The target was an RlpA-like double-psi beta-barrel domain-containing protein from Hyphomicrobiales.

Target sequence: MRAQTTLLLCLTTSSLAFISVANAESGLASYYGYGKAGKGELTCAHRTRPFGSVLRVSYSGRTIQCRVNDRGPFIRGRIVDLSVPAARALGMMSAGVVRVSVD

Starting nanobody, numbered sequentially rather than by an antibody scheme: EVQLLESGGGEVQPGGSLRLSCAASGFTVSSNIMSWYRQAPGKQREWVSVILPSGTTRYAESVKGRFTISRDNAKNTLYLQMSSLRAEDTAVYYCVRIVYPDGPNTGVVLLYWGQGTLVTVKP

The predicted pose of the binder on its target:
């Protein structure tokens, strides 16, 4: 079964399905080393999402949620900076900078 | 040793102006991502503005059109010119250097914070 066409037609959410795919961001993630150390909470920086909103961040078959509490990243190609707890939960720390999907 | 020293805070009436300064040592301001953050009493730290090495600037919506970030290379100093100040601008303002280490696969973002300078806009 082709996921794209089936998603489109399995429901008739087809307009919404394509729009939903177009709403996801893809780009690089990094995580705070210090100066914004984690407090056990899953938090993140994003350039435009409202403070207090929750992002779904996906990497290598894992998805975590983090609460936006900061702005950034301010470097081309990166779309989210993660707290240490969030980066650990996502399993990305040993890989360093990783490509993620943000919803 | 890297240091960030803010100054220029104080009391001001609504509609007034202040210029904040951040004297930097141990690195070159114009070659770094420099930013201002603020923290109002009882609130979380909030991003205000950034200037990139390219000179590109960006601002939080709440300050756009009222605040201007700039730098003086000869003095190695970052500035925040604030105008049309409002009560909600009352906060401690922080100068911040943001570093994305360019080593292979570091993944780390480093923030270096100054001590802060208080701006009080009278009710």
């Amino acid at each position: 079964m082709r996921a794209q066409t089936t998603l489109l037609l399995c429901l008739t959410t087809s307009s919404l399905a394509f729009i939903s795919v177009a709403n996801a961001e893809s780009g690089l993630a990094s995580y705070y080393g210090y100066g914004k150390a984690g407090k056990g909470e899953l938090t993140c920086a994003h350039r435009t999402r409202p403070f207090g909103s929750v992002l779904r961040v996906s990497y290598s078959g894992r998805t975590i949620q983090c609460r936006v509490n900061d702005r950034g990243p301010f470097i081309r190609g990166r779309i989210v900076d993660l707290s240490v707890p969030a980066a650990r939960a996502l399993g990305m720390m040993s890989a360093g900078v990783v490509r993620v999907s943000v919803d | 040793e890297v240091q960030l020293l803010e100054s220029g805070g104080g009391e001001v009436q609504p509609g007034g102006s202040l210029r904040l300064s951040c004297a930097a040592s141990g690195f070159t301001v114009s070659s770094n991502i420099m930013s201002w953050y603020r923290q109002a009493p009882g609130k979380q730290r909030e991003w205000v503005s950034v200037i990139l090495p390219s000179g590109t600037t960006r601002y939080a919506e709440s300050v756009k059109g009222r605040f201007t970030i700039s730098r003086d290379n000869a003095k190695n100093t970052l500035y925040l010119q604030m105008s049309s100040l409002r009560a909600e601008d009352t906060a401690v303002y922080y100068c911040v250097r943001i570093v994305y280490p360019d080593g292979p696969n570091t993944g780390v973002v480093l923030l270096y914070w100054g001590q802060g300078t208080l701006v009080t806009v009278k009710p």

All structures here were predicted, and every binding outcome was computed from their interfaces rather than measured.

## Round 1: V50Y and R58W

The CDR2 changes V50Y and R58W seemed to hurt predicted binding badly, and the starting design remained the parent. V50 had rested against the target's F74, while R58 sat near the like-charged target residue R47. Removing that repulsion might have helped, but the variant could not be placed reliably on the target. Tyrosine may have crowded F74, although the tryptophan could equally have been responsible.

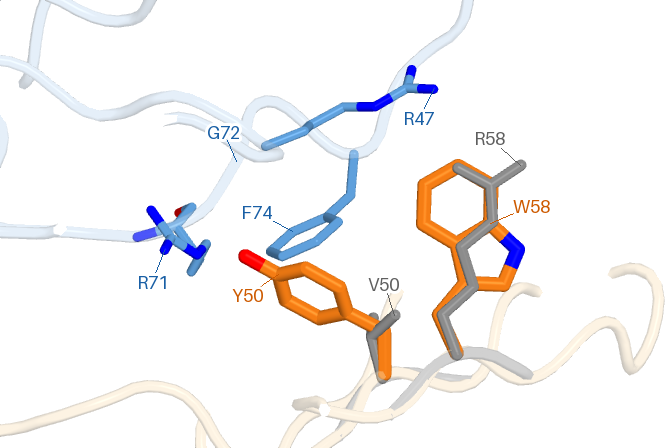
V50Y and R58W laid onto the parent's pose, with old side chains gray, new ones orange, and target residues R47, R71, G72 and F74 blue. Here and below, any dashes link polar atoms that lie close in one sampled model; only those that persist from model to model count as bonds in the text.

## Round 2: N105P and L111K

With N105P and L111K in CDR3, the modelled grip on the target neither tightened nor loosened appreciably, and the pair was not kept. L111 had packed against the target's Y32; lysine instead lay against Y34 and formed a salt bridge with D70. Binder position 105 exchanged glancing contact with the target's A95 and G96 for an equally light touch on Y31. The salt bridge may have been offset by the lost Y32 packing or by proline's constraint on the loop.

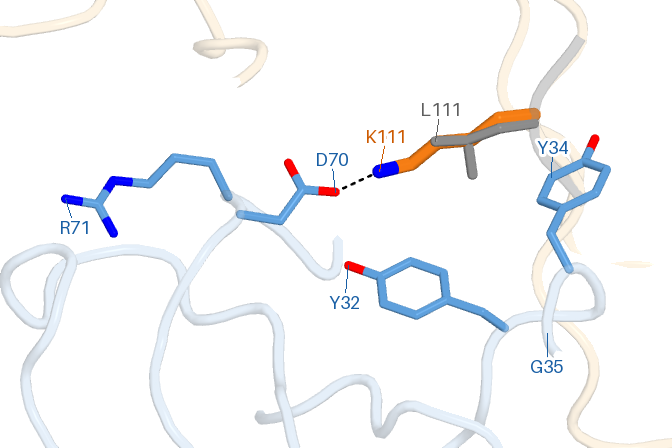
L111K beside target residues Y32, Y34 and D70.

## Round 3: V50G and V108F

V50G in CDR2 and V108F in CDR3 made for a far worse predicted binder and were discarded. In the parent, these valines met the target's F74 and Y31, respectively. No dependable binding pose emerged for the variant. Glycine would have removed hydrophobic surface beside F74, and phenylalanine might have been too large beside Y31, but the effects could not be separated.

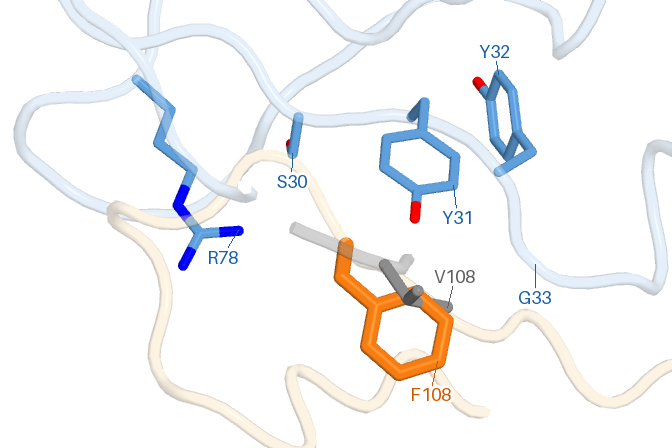
V108F superimposed on the parent's pose, near target residues S30, Y31 and R78.

## Round 4: L110R and L111K

When L110R and L111K were introduced into CDR3, the predicted complex was tighter, and this variant became the parent. R110 only grazed the target's Y34, where leucine had packed. K111 lay against both Y32 and Y34 of the target and made a salt bridge to D70. Lysine suits such a site because its methylenes can cover aromatic rings while its amine reaches a carboxylate.

Elsewhere, the binder's P101 and N105 gained backbone hydrogen bonds to the target's R78 and A95, respectively, while Y100 lost its contacts with target R78 and D81. Since L111K had brought no net gain alongside N105P, the credit belonged to this pairing.

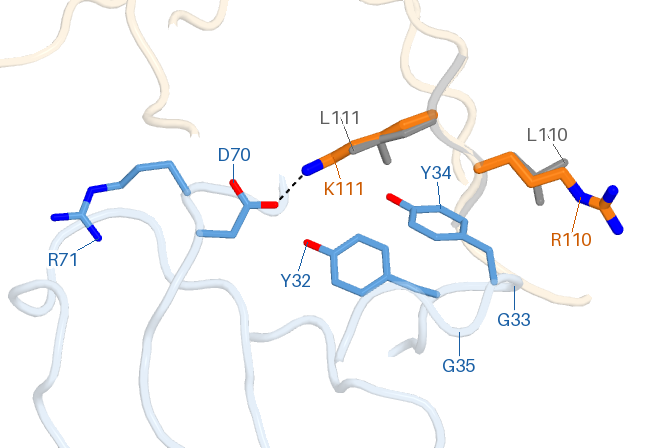
L110R and L111K with target residues Y32, G33, Y34 and D70.

## Round 5: V50M and P104W

The combination of V50M in CDR2 and P104W in CDR3 was predicted to lower affinity sharply and was dropped. V50 had packed against the target's F74, and P104 had just brushed its A95. The variant's placement was too uncertain to read new contacts. Every replacement of V50 had now ended this way, suggesting a need for a compact hydrophobic residue, though each had come with a second change.

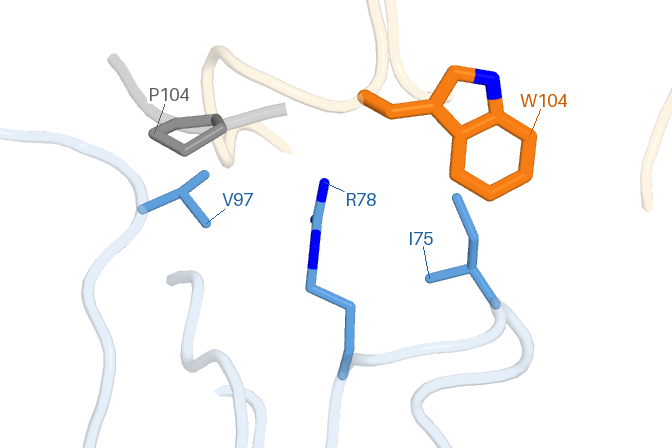
P104W laid onto the parent's pose, with target residues I75, R78 and V97.

## Round 6: K111A

K111A, alone in CDR3, appeared to do serious harm to computed binding, so lysine stayed. Alanine still touched the target's Y34 but gave up the Y32 packing and the D70 salt bridge. The binder's I98 and Y100 also lost their packing on target F74, and V108 its packing on G33. This isolated the value of the lysine side chain, which probably helped seat the rest of the loop as well.

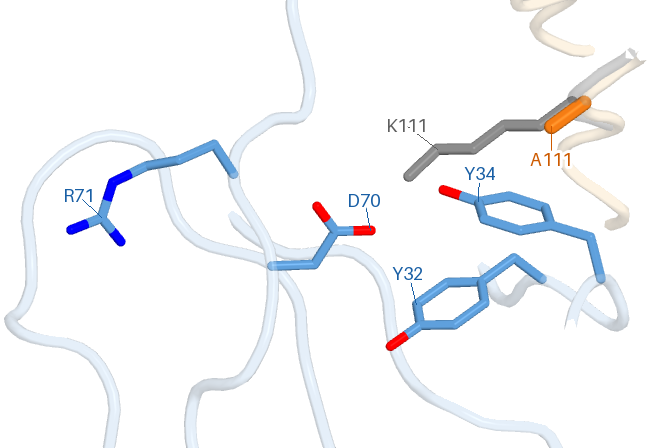
K111A among target residues Y32, Y34, D70 and R71.

## Round 7: L52F and Y100H

With L52F in CDR2 and Y100H in CDR3, the predicted grip loosened greatly, and the parent stood. L52 had only skimmed the target's F74, whereas Y100 had covered target P73, F74 and I75 and hydrogen-bonded to the F74 backbone. The variant found no convincing pose. Histidine, smaller and more polar, may have covered this hydrophobic stretch poorly, though extra bulk at 52 could also have interfered.

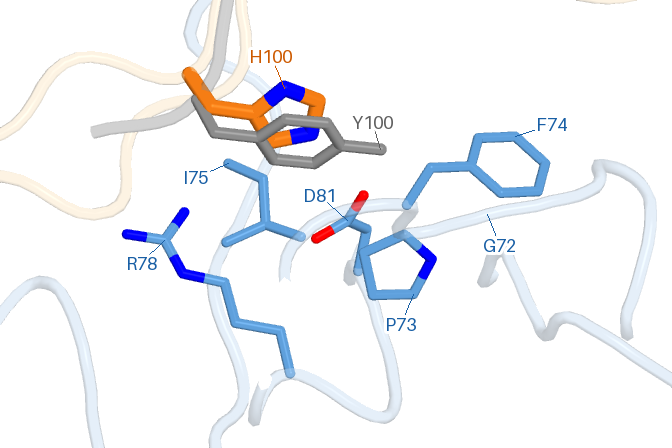
Y100H beside target residues P73, F74, I75, R78 and D81.

## Round 8: L52V and Y100F

At the same positions, L52V and Y100F made for a much poorer binder in the prediction, and neither was kept. Again there was no trustworthy pose. Phenylalanine retained the ring that had covered the target's P73 to I75, so the missing hydroxyl was a plausible cause. Shortening L52, despite its faint contact with target F74, could not be excluded.

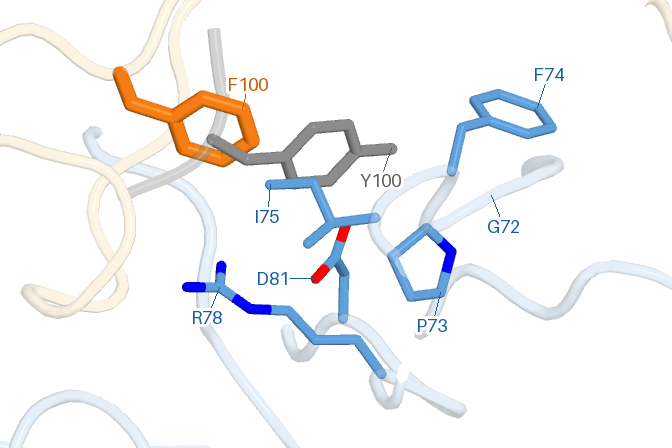
Y100F with target residues P73, F74, I75, R78 and D81.

## Round 9: T106D

When T106D was introduced into CDR3, the modelled complex was tighter, and the change was carried forward. Threonine had made no consistent contact, and aspartate only brushed the target's G96 and V97. The binder's P101 gained packing against target S30, while V109 lost its backbone hydrogen bond with target G33. These contacts did not readily explain the gain; aspartate may have altered the loop's preferred shape.

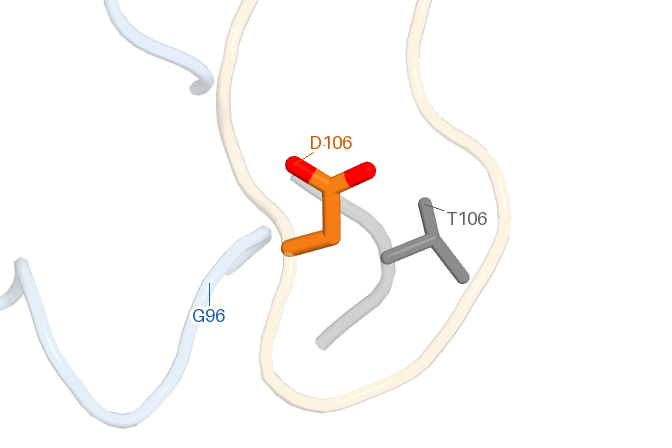
T106D near the target's G96.

## Round 10: N105G and V108G

The CDR3 pair N105G and V108G was computed to be strongly affinity-lowering and was set aside. G105 kept the backbone pairing with the target's A95 but lost asparagine's hydrogen bond to the S94 backbone. G108 scarcely reached the target's Y31, where valine had packed, and the binder's P101 came away from target S30 and V97. Besides removing contacts, the glycines may have made the loop costlier to order.

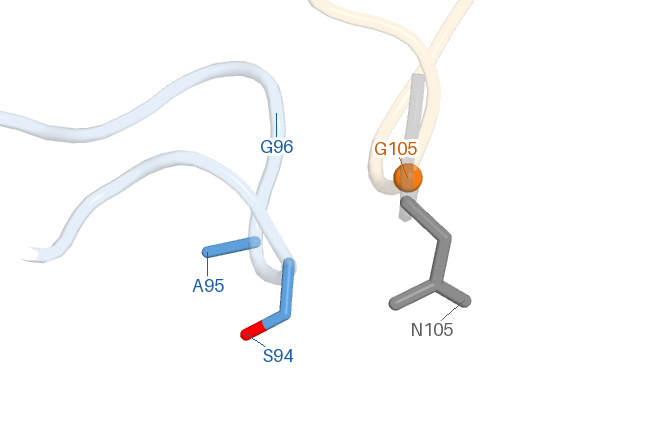
N105G beside target residues S94, A95 and G96.

## Round 11: S54D and P101F

S54D in CDR2 with P101F in CDR3 seemed to hurt predicted binding, leaving the parent in place. Position 54 had no lasting target contact in either form. F101 preserved the backbone hydrogen bond to the target's R78 but lost proline's packing on S30 and V97. The binder's G107 also lost its backbone bond to target Y31. Apparently, restored contacts from Y100 to target R78 and from V109 to target G33 did not compensate.

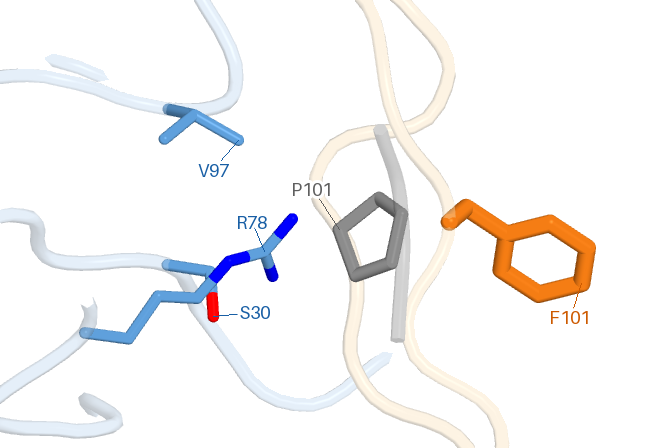
P101F with target residues S30, R78 and V97.

## Round 12: V108G

With V108G alone, the computed grip loosened severely, and the variant was rejected. Valine's packing against the target's Y31 dwindled to a graze, the neighbouring G107 lost its backbone bond to Y31, and P101 again left target S30 and V97. In this parent, valine appeared to brace CDR3, and its removal could have accounted for much of the loss in round 10.

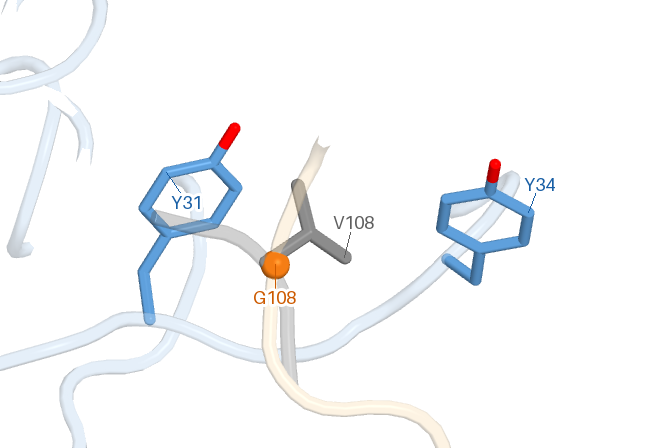
V108G near target residues Y31 and Y34.

## Round 13: P101F and V108G

Together, P101F and V108G made for a better predicted binder, which became the parent, even though each had appeared only in losing variants. F101 gave up packing on the target's S30 and V97 but kept its backbone bond to R78. G108, no longer packed on target Y31, now also bonded to R78 through its backbone.

The binder's Y100 regained packing on R78 and its hydrogen bond to target D81, V109 switched its backbone pairing from target Y31 to G33, and framework W47 lost contact with target F74. The likeliest reading was that removing a rigid proline while adding a flexible glycine let CDR3 settle into a different arrangement.

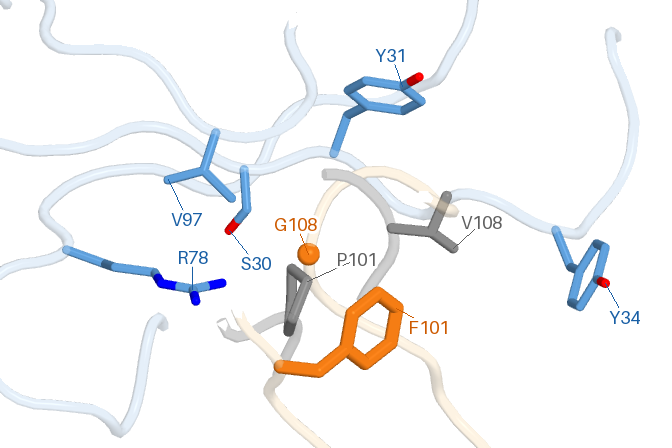
P101F and V108G among target residues S30, Y31, Y34, R78 and V97.

## Round 14: D106F and G107V

The CDR3 variant with D106F and G107V was expected to have far lower affinity and was not retained. In the parent, D106 and G107 made backbone hydrogen bonds with the target's G33 and Y31, respectively. These gave way to packing, F106 against G33 and V107 against target G96 and V97. The binder's Y100 lost target R78 and D81, and V109 traded packing on Y31 for a backbone bond. Hydrophobic bulk seemed a poor substitute for the close main-chain approach.

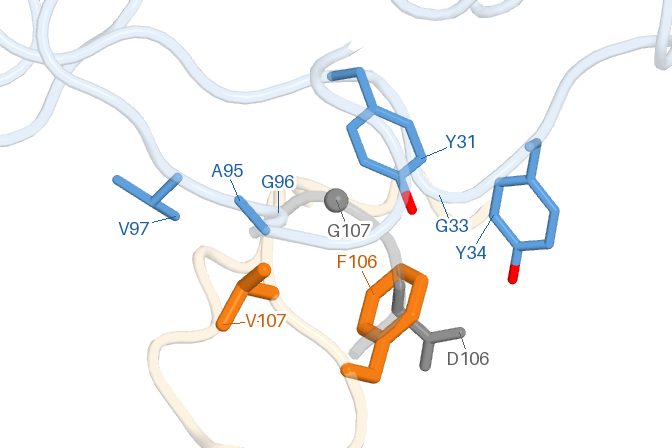
D106F and G107V with target residues Y31, G33, G96 and V97.

## Round 15: I33F

I33F in CDR1 seemed to matter little for predicted binding, and isoleucine stayed. The larger ring kept contact with the target's F74 and extended to I75. The binder's W47 regained F74, but L52 and Y100 stopped packing on it, Y100 lost its bond to target D81, and R58 approached the target's positive R47. Gains and losses apparently cancelled.

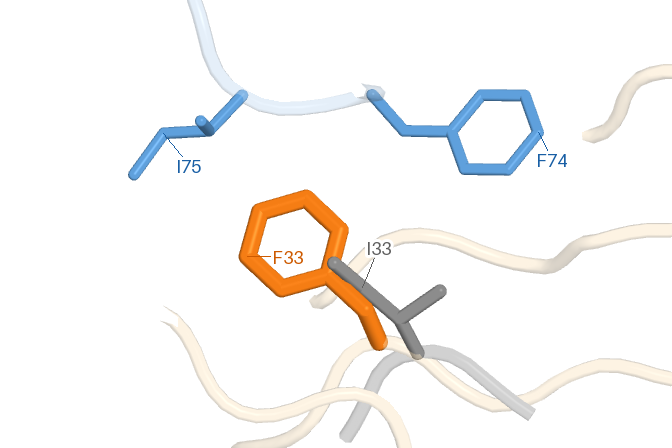
I33F beside target residues F74 and I75.

## Round 16: F101L and R110L

When F101L and R110L were introduced into CDR3, the predicted complex was much weaker, and the parent was kept. L101 retained the backbone bond to the target's R78, and L110 packed on target G33 as well as Y34, which arginine had also covered. The binder's W47 gained packing on target F74 as L52 lost it, and Y100 lost its bond to target D81. Similar shifts had been tolerated with I33F, so the contacts left the size of this loss unexplained.

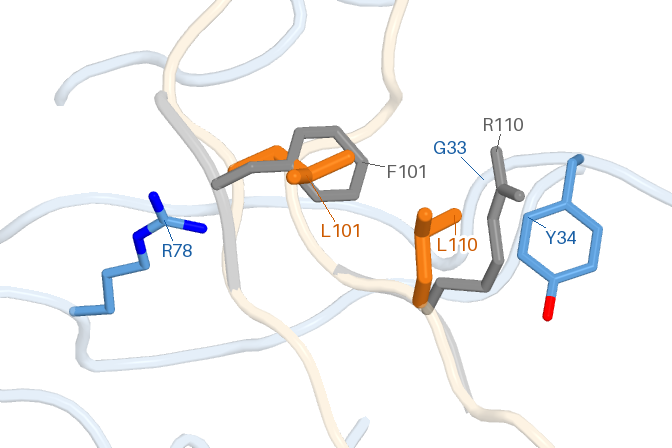
F101L and R110L near target residues G33, Y34 and R78.

## The final design

The best design came from round 13. It carried P101F, T106D, V108G, L110R and L111K, all in CDR3, and was predicted to bind far better than the start, with a confidently modelled interface.

Final sequence: EVQLLESGGGEVQPGGSLRLSCAASGFTVSSNIMSWYRQAPGKQREWVSVILPSGTTRYAESVKGRFTISRDNAKNTLYLQMSSLRAEDTAVYYCVRIVYFDGPNDGGVRKYWGQGTLVTVKP

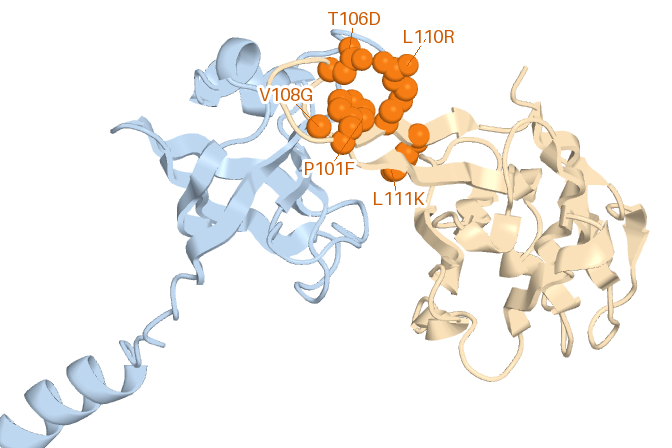
The final complex, with the target pale blue, the binder pale orange, and side chains that differ from the start as orange spheres.

## What the predictions favored

The predictions favored a hydrophobic surround for the target's F74, built from the binder's I33, V50, L52, I98 and Y100. Phenylalanine was tolerated at 33 without benefit. Valine at 50 and tyrosine at 100 looked safest left alone, though neither was changed in isolation; the tyrosine offered both a ring for packing and a hydrogen bond to target D81.

Polar partners met the target's charges. The clearest case was lysine at 111, long enough to lie against target Y32 and pair with D70, which framework Y37 also hydrogen-bonded. The binder's D102 formed a salt bridge with target R78, and Q44 bonded to target R67, though neither was varied.

Along the target's S30 to Y34, the preferred CDR3 combined backbone pairing from aspartate at 106 and glycine at 107 with packing from valine at 109 and arginine at 110. The predictions argued against bulky hydrophobic residues at 106 and 107 together, leucines at 101 and 110 together, and trimming 111 to alanine. They favored glycine at 108 only alongside phenylalanine at 101, so those positions were best chosen as a pair.